# Substitutions in a minibinder against an FeS cluster biogenesis domain-containing protein

The target is an FeS cluster biogenesis domain-containing protein from Eubacteriales, or possibly one domain of it. Its site spans strands and loops that mix acidic, polar and hydrophobic side chains.

Target: MKKISINKNTIEYLKDLDVHDSELKEIYCNYDKHIVVIPITLQNPNEKGVPLKLEFINVKKIDVSIYEPWGEGIYINELTVQLAKDYLSFEVLMNSGDKINIIASEMIYQCQDTV

Starting binder, 94 residues: QTVEEIFRFRSEEEQRSFHRFQFARYKKLREEIAGESPEFQAQFQRFYLLADGYVGDRLRGEAPPRGLELLSPEEMEEFKALVRAFKAAFREAQ

The two are predicted to dock like this:
């Protein structure tokens, strides 16, 4: 079971995470613990249906657009990250044209166990 | 030439290959157009997302993207030109 951490020292590892076209249906925010969890499902032919989660730690901001300016779409186009002083600024671009912006200390990419 | 005709591929395998190619090329072109106006860059991203969504929806057996209905006739022709350019680049890379 592979677990990849994206923090200020490992930003370059993001390019190894192929989340393009993954299905994103839900966003969970634990306000008290400053954790955001985004379950995703891979959609490429060889890994279709593989459940993963993106877990954001020490979250300072989350901004979610569900306006769908370019039509319905629940699939990720691209996940990017930039260093912003002491935090990481993540952006999820949806194929609807919506963006999910998250400022956090770390993102953990991991297979989601059913148990 | 219709959008359906432009997105015609010889096989599902070719269509999946094109889907991956389109994303990779978009990332490169985004850097090349960074000097263009913000309006040009936003329109390029819009057209790419519509094209990417169209192919993805077809591969998943889903309904056609509704965002294409929002394009003006002029925008539709620009969109088609962009997609034809992506297909031409894809064929050259084969």
């Amino acid at each position: 079971m592979k677990k990849i951490s994206i923090n200020k020292n490992t930003i370059e590892y993001l390019k190894d995470l192929d989340v393009h076209d993954s299905e994103l249906k839900e966003i969970y925010c634990n306000y008290d613990k400053h954790i955001v969890v985004i379950p995703i499902t891979l959609q490429n032919p060889n890994e279709k249906g593989v459940p993963l989660k993106l877990e954001f730690i020490n979250v300072k901001k989350i901004d979610v657009s569900i306006y769908e300016p370019w039509g319905e779409g629940i699939y990720i186009n691209e996940l990017t990250v930039q260093l912003a002083k002491d935090y990481l600024s993540f952006e999820v671009l949806m194929n609807s044209g919506d963006k999910i912006n998250i400022i956090a200390s770390e993102m953990i990419y991991q297979c989601q166990d059913t148990v | 030439q219709t959008v359906e005709e432009i997105f015609r591929f010889r096989s599902e395998e070719e269509q999946r290959s094109f889907h991956r190619f389109q994303f990779a090329r978009y990332k490169k072109l985004r850097e090349e157009i960074a000097g263009e106006s913000p309006e040009f860059q936003a329109q390029f991203q819009r057209f790419y997302l519509l094209a990417d969504g169209y192919v993805g929806d077809r591969l998943r057996g889903e309904a056609p993207p509704r965002g294409l209905e929002l394009l003006s006739p002029e925008e539709m022709e620009e969109f088609k030109a962009l997609v034809r350019a992506f297909k031409a680049a894809f064929r050259e890379a084969q």

All structures and binding outcomes here are computed predictions, not measurements. Each step alters the reference, meaning the best binder so far.

## Step 1

True or false: p.Lys27Asp/p.Arg46Tyr/p.Asp52Leu would boost predicted affinity.

Prediction: False; affinity drops sharply. Originally, binder Lys27 grazes target Glu78, Arg46 rests on target Trp70, and Asp52 hydrogen-bonds to target His20. The variant has no reliable pose. Repulsion between Asp27 and target Glu78 is one possible cause.

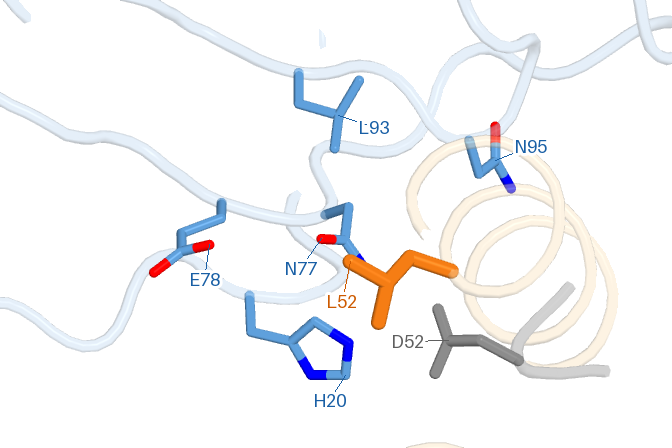
The p.Asp52Leu substitution, overlaid on the earlier pose near target His20, Asn77 and Glu78, with the old side chain gray, the new orange and target residues blue. Only one of the repeated predictions is pictured each time, with dashes for its possible hydrogen bonds; only those that persist from model to model count as bonds in the text.

## Step 2

Assuming p.Phe23Tyr were built, would it be expected to beat the reference?

Prediction: Probably not; they would be about even. In helix 2, binder Phe23 lies against target His20 and Glu78. Tyrosine keeps only the His20 contact, so its hydroxyl seems tolerated without benefit. Phenylalanine stays.

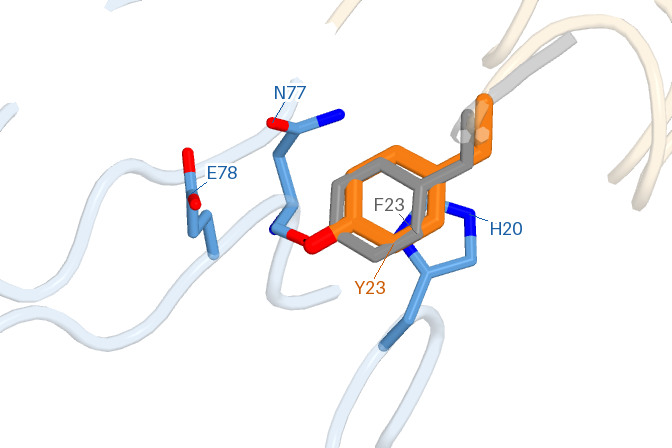
The p.Phe23Tyr substitution beside target His20, Asn77 and Glu78.

## Step 3

After p.His19Lys, is the binder predicted to bind more or less avidly?

Prediction: More avidly, and this becomes the reference. Binder His19, in helix 2, simply leans on target His20. Lysine hydrogen-bonds to that residue and forms a salt bridge with target Asp21, suggesting that a long, positive side chain suits this spot. The gain comes despite binder Asp52 and Arg60 losing their respective bonds to the same two residues.

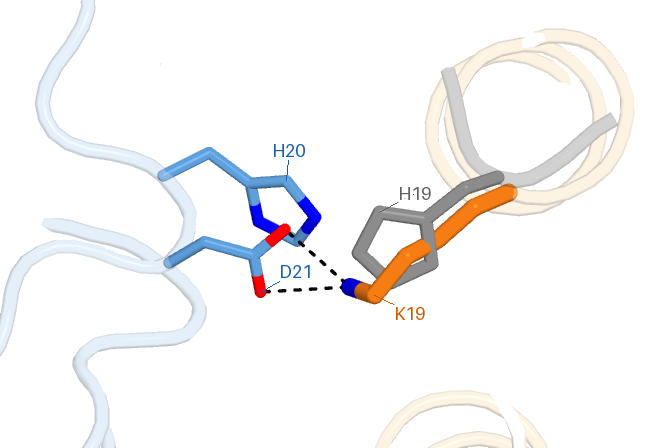
The p.His19Lys substitution beside target His20 and Asp21.

## Step 4

Does p.Ala24Glu/p.Arg46Lys bring about stronger modelled binding?

Prediction: Yes, binding strengthens, and both substitutions carry forward. Binder position 24, in helix 2, makes no lasting target contact either way. In helix 3, Lys46 rests on target Trp70 as arginine did. These contacts do not explain the gain.

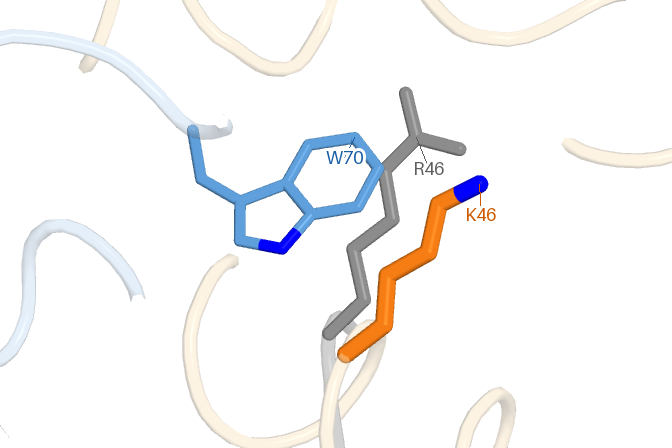
The p.Arg46Lys substitution beside target Trp70.

## Step 5

Would p.Glu13Ala/p.Asp57Asn/p.Val83Ala be expected to bind less well than the reference?

Prediction: No, it would bind better, and all three are kept. These positions, in helices 2, 3 and 5, have no steady target partner before or after. Removing two negative charges may help against an acidic site, but the contacts offer no explanation.

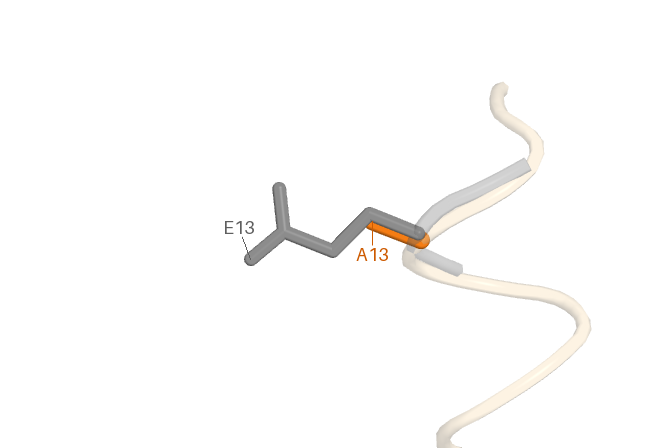
The p.Glu13Ala substitution, with no target residue near enough to draw.

## Step 6

True or false: p.Gln45Glu/p.Leu49Asn/p.Leu50Phe would raise computed affinity.

Prediction: False; affinity falls steeply. Along binder helix 3, position 45 still touches target Leu93, and position 50 target Trp70. Asn49 gains a hydrogen bond to target Asn77 but loses leucine's contact with Leu93, while binder Phe23 and Lys27 also lose packing. Added polarity may suit this hydrophobic patch poorly.

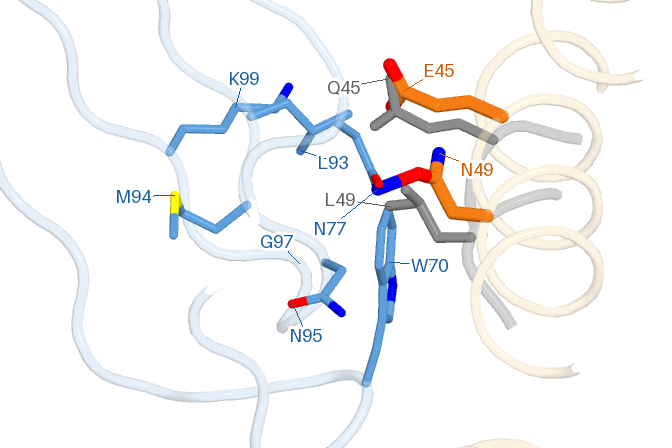
The p.Gln45Glu/p.Leu49Asn substitutions near target Trp70, Asn77 and Leu93.

## Step 7

If p.Phe23Asn were built, would its predicted binding beat the reference?

Prediction: Probably not; it would fall far short. Binder Phe23 now spans target His20, Asn77 and Glu78, whereas asparagine reaches only His20. Since tyrosine was tolerated earlier, the broad aromatic ring is probably what matters.

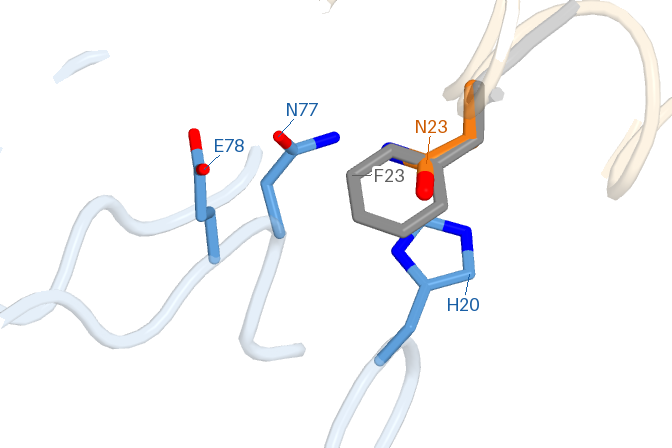
The p.Phe23Asn substitution beside target His20, Asn77 and Glu78.

## Step 8

After p.Lys46Arg/p.Arg66Met, does the modelled binder bind more or less avidly?

Prediction: Less avidly, it seems. Binder Arg66, in helix 4, packs against target Glu72 and forms a salt bridge with it; neutral methionine merely brushes target Trp70. Binder position 46 stays on that tryptophan, but Leu50 loses it. The missing charge pair plausibly contributes.

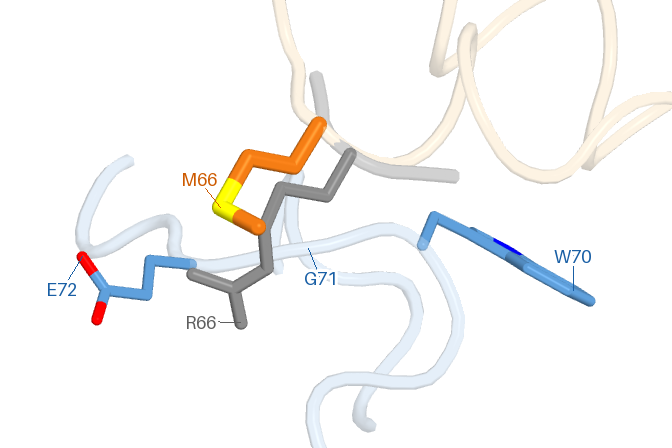
The p.Arg66Met substitution near target Trp70, Gly71 and Glu72.

## Step 9

Does p.Lys19Ile/p.Arg20Glu produce stronger predicted binding?

Prediction: No, binding weakens greatly. In the reference, binder Lys19 engages target His20 and Asp21, and Arg20 pairs with target Asp18. The variant cannot be placed confidently. Removing one positive charge and reversing another probably spoils the match with these aspartates.

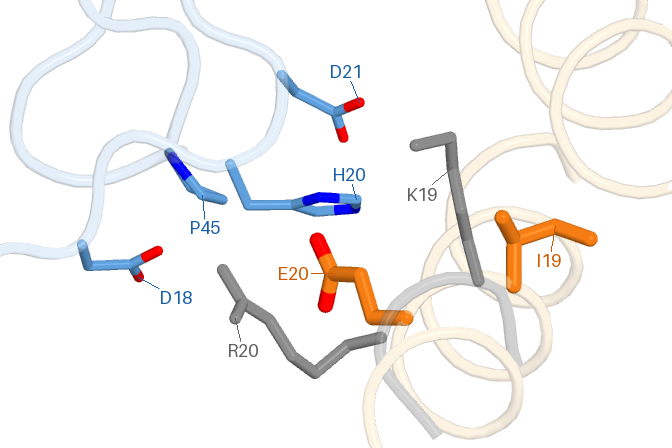
The p.Lys19Ile/p.Arg20Glu substitutions, overlaid on the earlier pose near target Asp18, His20 and Asp21.

## Step 10

Would p.Lys19His/p.Lys46Arg be predicted to bind less well than the reference?

Prediction: Yes, far less well. Both restore starting residues. Binder His19 touches target His20 without lysine's hydrogen bond or salt bridge. Arg46 keeps target Trp70, which binder Leu50 again loses. Binder Asp52 and Arg60 recover polar bonds, apparently without compensating.

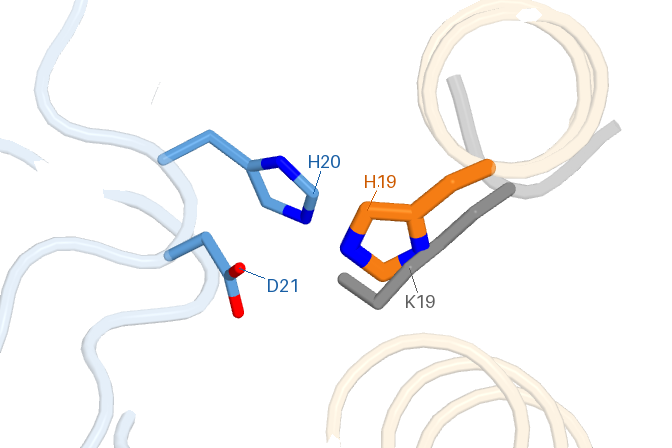
The p.Lys19His substitution beside target His20 and Asp21.

## Step 11

True or false: p.Lys27Asn/p.Lys46Phe/p.Asp52Gln would boost modelled affinity.

Prediction: False; affinity is much lower. Binder Gln52 hydrogen-bonds to target His20 and removes a negative charge near target Asp21, which looks helpful. However, Asn27 scarcely reaches lysine's partner, target Glu78. Phe46 keeps target Trp70, but binder Leu50 loses it, and Phe23 loses target Asn77. The lost packing may outweigh the new bond.

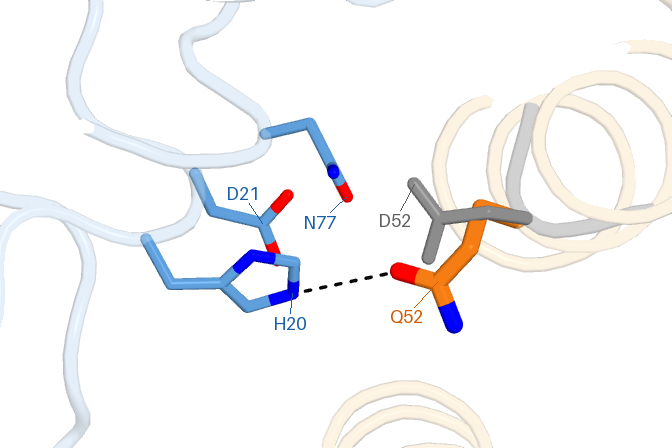
The p.Asp52Gln substitution near target His20, Asp21 and Asn77.

## Step 12

Assuming p.Lys46Arg/p.Pro65Glu/p.Arg66Tyr were built, would it be expected to outdo the reference?

Prediction: Probably not; it would trail by a wide margin. Binder Tyr66 touches target Gly71 and Glu72, trading the salt bridge for a hydrogen bond to Glu72's backbone. Arg46 stays on target Trp70, but binder loop position 65 loses its faint contact there, and Gly67 its backbone hydrogen bond. Replacing proline may loosen this stretch.

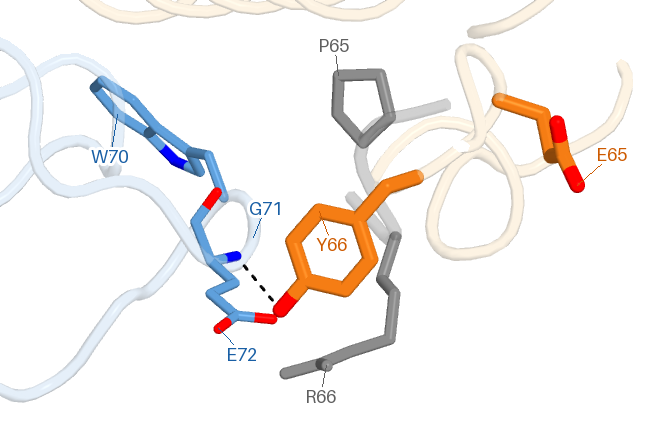
The p.Pro65Glu/p.Arg66Tyr substitutions near target Trp70, Gly71 and Glu72.

## Step 13

After p.Phe23Val/p.Leu49Arg, is computed binding more or less avid?

Prediction: Far less avid, it seems. No dependable pose emerges. Valine lacks the ring at binder position 23, and arginine brings charge where Leu49 nestles against target Trp70, Asn77 and Leu93. Either could be responsible.

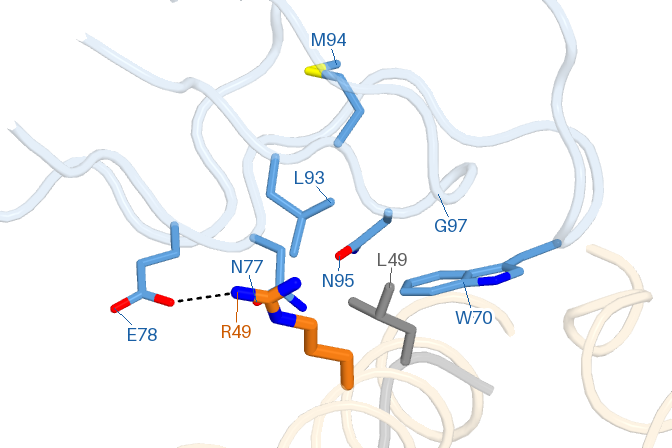
The p.Leu49Arg substitution near target Trp70, Asn77 and Leu93.

## Step 14

Does p.Phe23Ile/p.Tyr48Phe/p.Arg60Gln lead to stronger predicted binding?

Prediction: No, binding is much weaker. The pose is uncertain, so only the old contacts offer clues. Besides losing the Phe23 ring, the binder gives up Tyr48's hydroxyl, the likely source of its hydrogen bond to target Asn77, and shortens residue 60, which lay against target Tyr75.

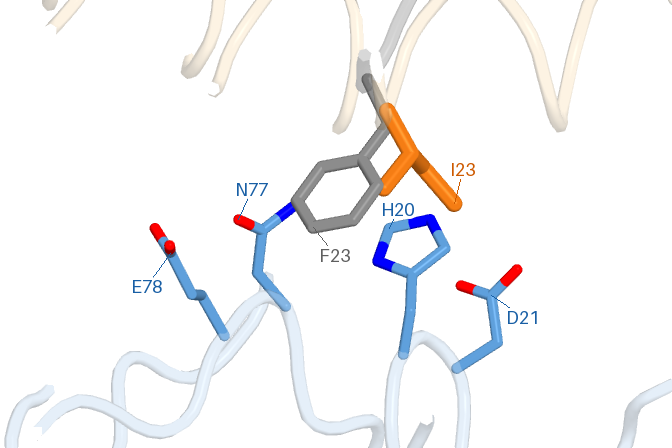
The p.Phe23Ile substitution, overlaid on the earlier pose near target His20, Asn77 and Glu78.

## Step 15

Would p.Phe23Tyr/p.Gln45Ser be expected to bind less well than the reference?

Prediction: Yes, less well. Binder Tyr23 keeps target His20 and Asn77 but loses Glu78, and the short Ser45 no longer reaches target Leu93. Tyrosine's earlier neutrality points toward serine as the cause, though that comparison used a different reference.

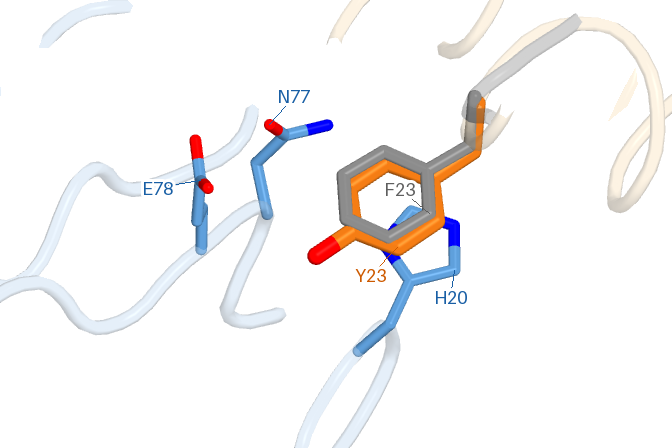
The p.Phe23Tyr substitution near target His20, Asn77 and Glu78.

## Step 16

True or false: p.Phe23Ser/p.Pro65Met/p.Arg66Phe would increase predicted affinity.

Prediction: False; affinity drops greatly. No trustworthy pose is found. The binder loses its ring at 23, its proline beside target Trp70 and the charge that pairs with target Glu72; their effects cannot be separated.

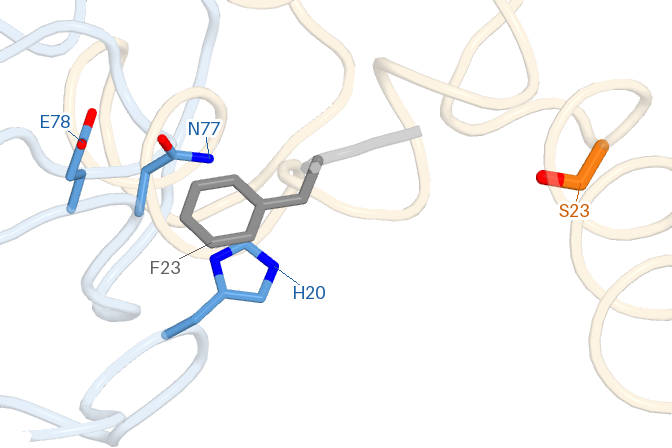
The p.Phe23Ser substitution, overlaid on the earlier pose near target His20, Asn77 and Glu78.

## What does this target want from a binder?

The best design is that of step 5, carrying p.Glu13Ala/p.His19Lys/p.Ala24Glu/p.Arg46Lys/p.Asp57Asn/p.Val83Ala. It has a confidently modelled interface and is predicted to bind far better than the start.

Final binder: QTVEEIFRFRSEAEQRSFKRFQFERYKKLREEIAGESPEFQAQFQKFYLLADGYVGNRLRGEAPPRGLELLSPEEMEEFKALARAFKAAFREAQ

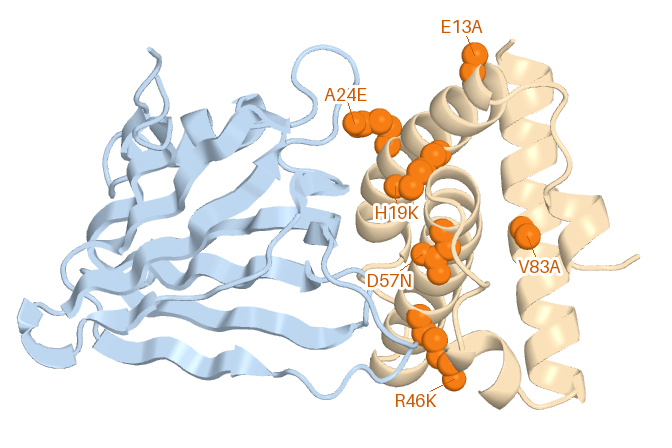
The final complex, with the target pale blue, the binder pale orange and side chains that differ from the start as orange spheres.

In binder helix 2, the predictions favor an aromatic ring at 23 and lysine at 19, facing target His20 and Asp21. Only these preferences rest on single substitutions. Binder Arg20, Lys27 and Arg30 add positive side chains opposite target Asp18 and Glu78.

In helix 3, the favored design covers target Trp70, Asn77 and Leu93 with hydrophobic Leu49 and Leu50, long Gln45 and Lys46, and hydrogen-bonding Tyr48. Farther along, binder Arg60 rests on target Tyr75, Arg66 pairs with target Glu72, and Gly67 bonds to the backbone of target Trp70.

The predictions argue against nonaromatic residues at binder position 23 and, less directly, against polar or charged residues at 49 or losing positive charge at 19, 20 or 66. They also caution against gaining a hydrogen bond at the expense of packing.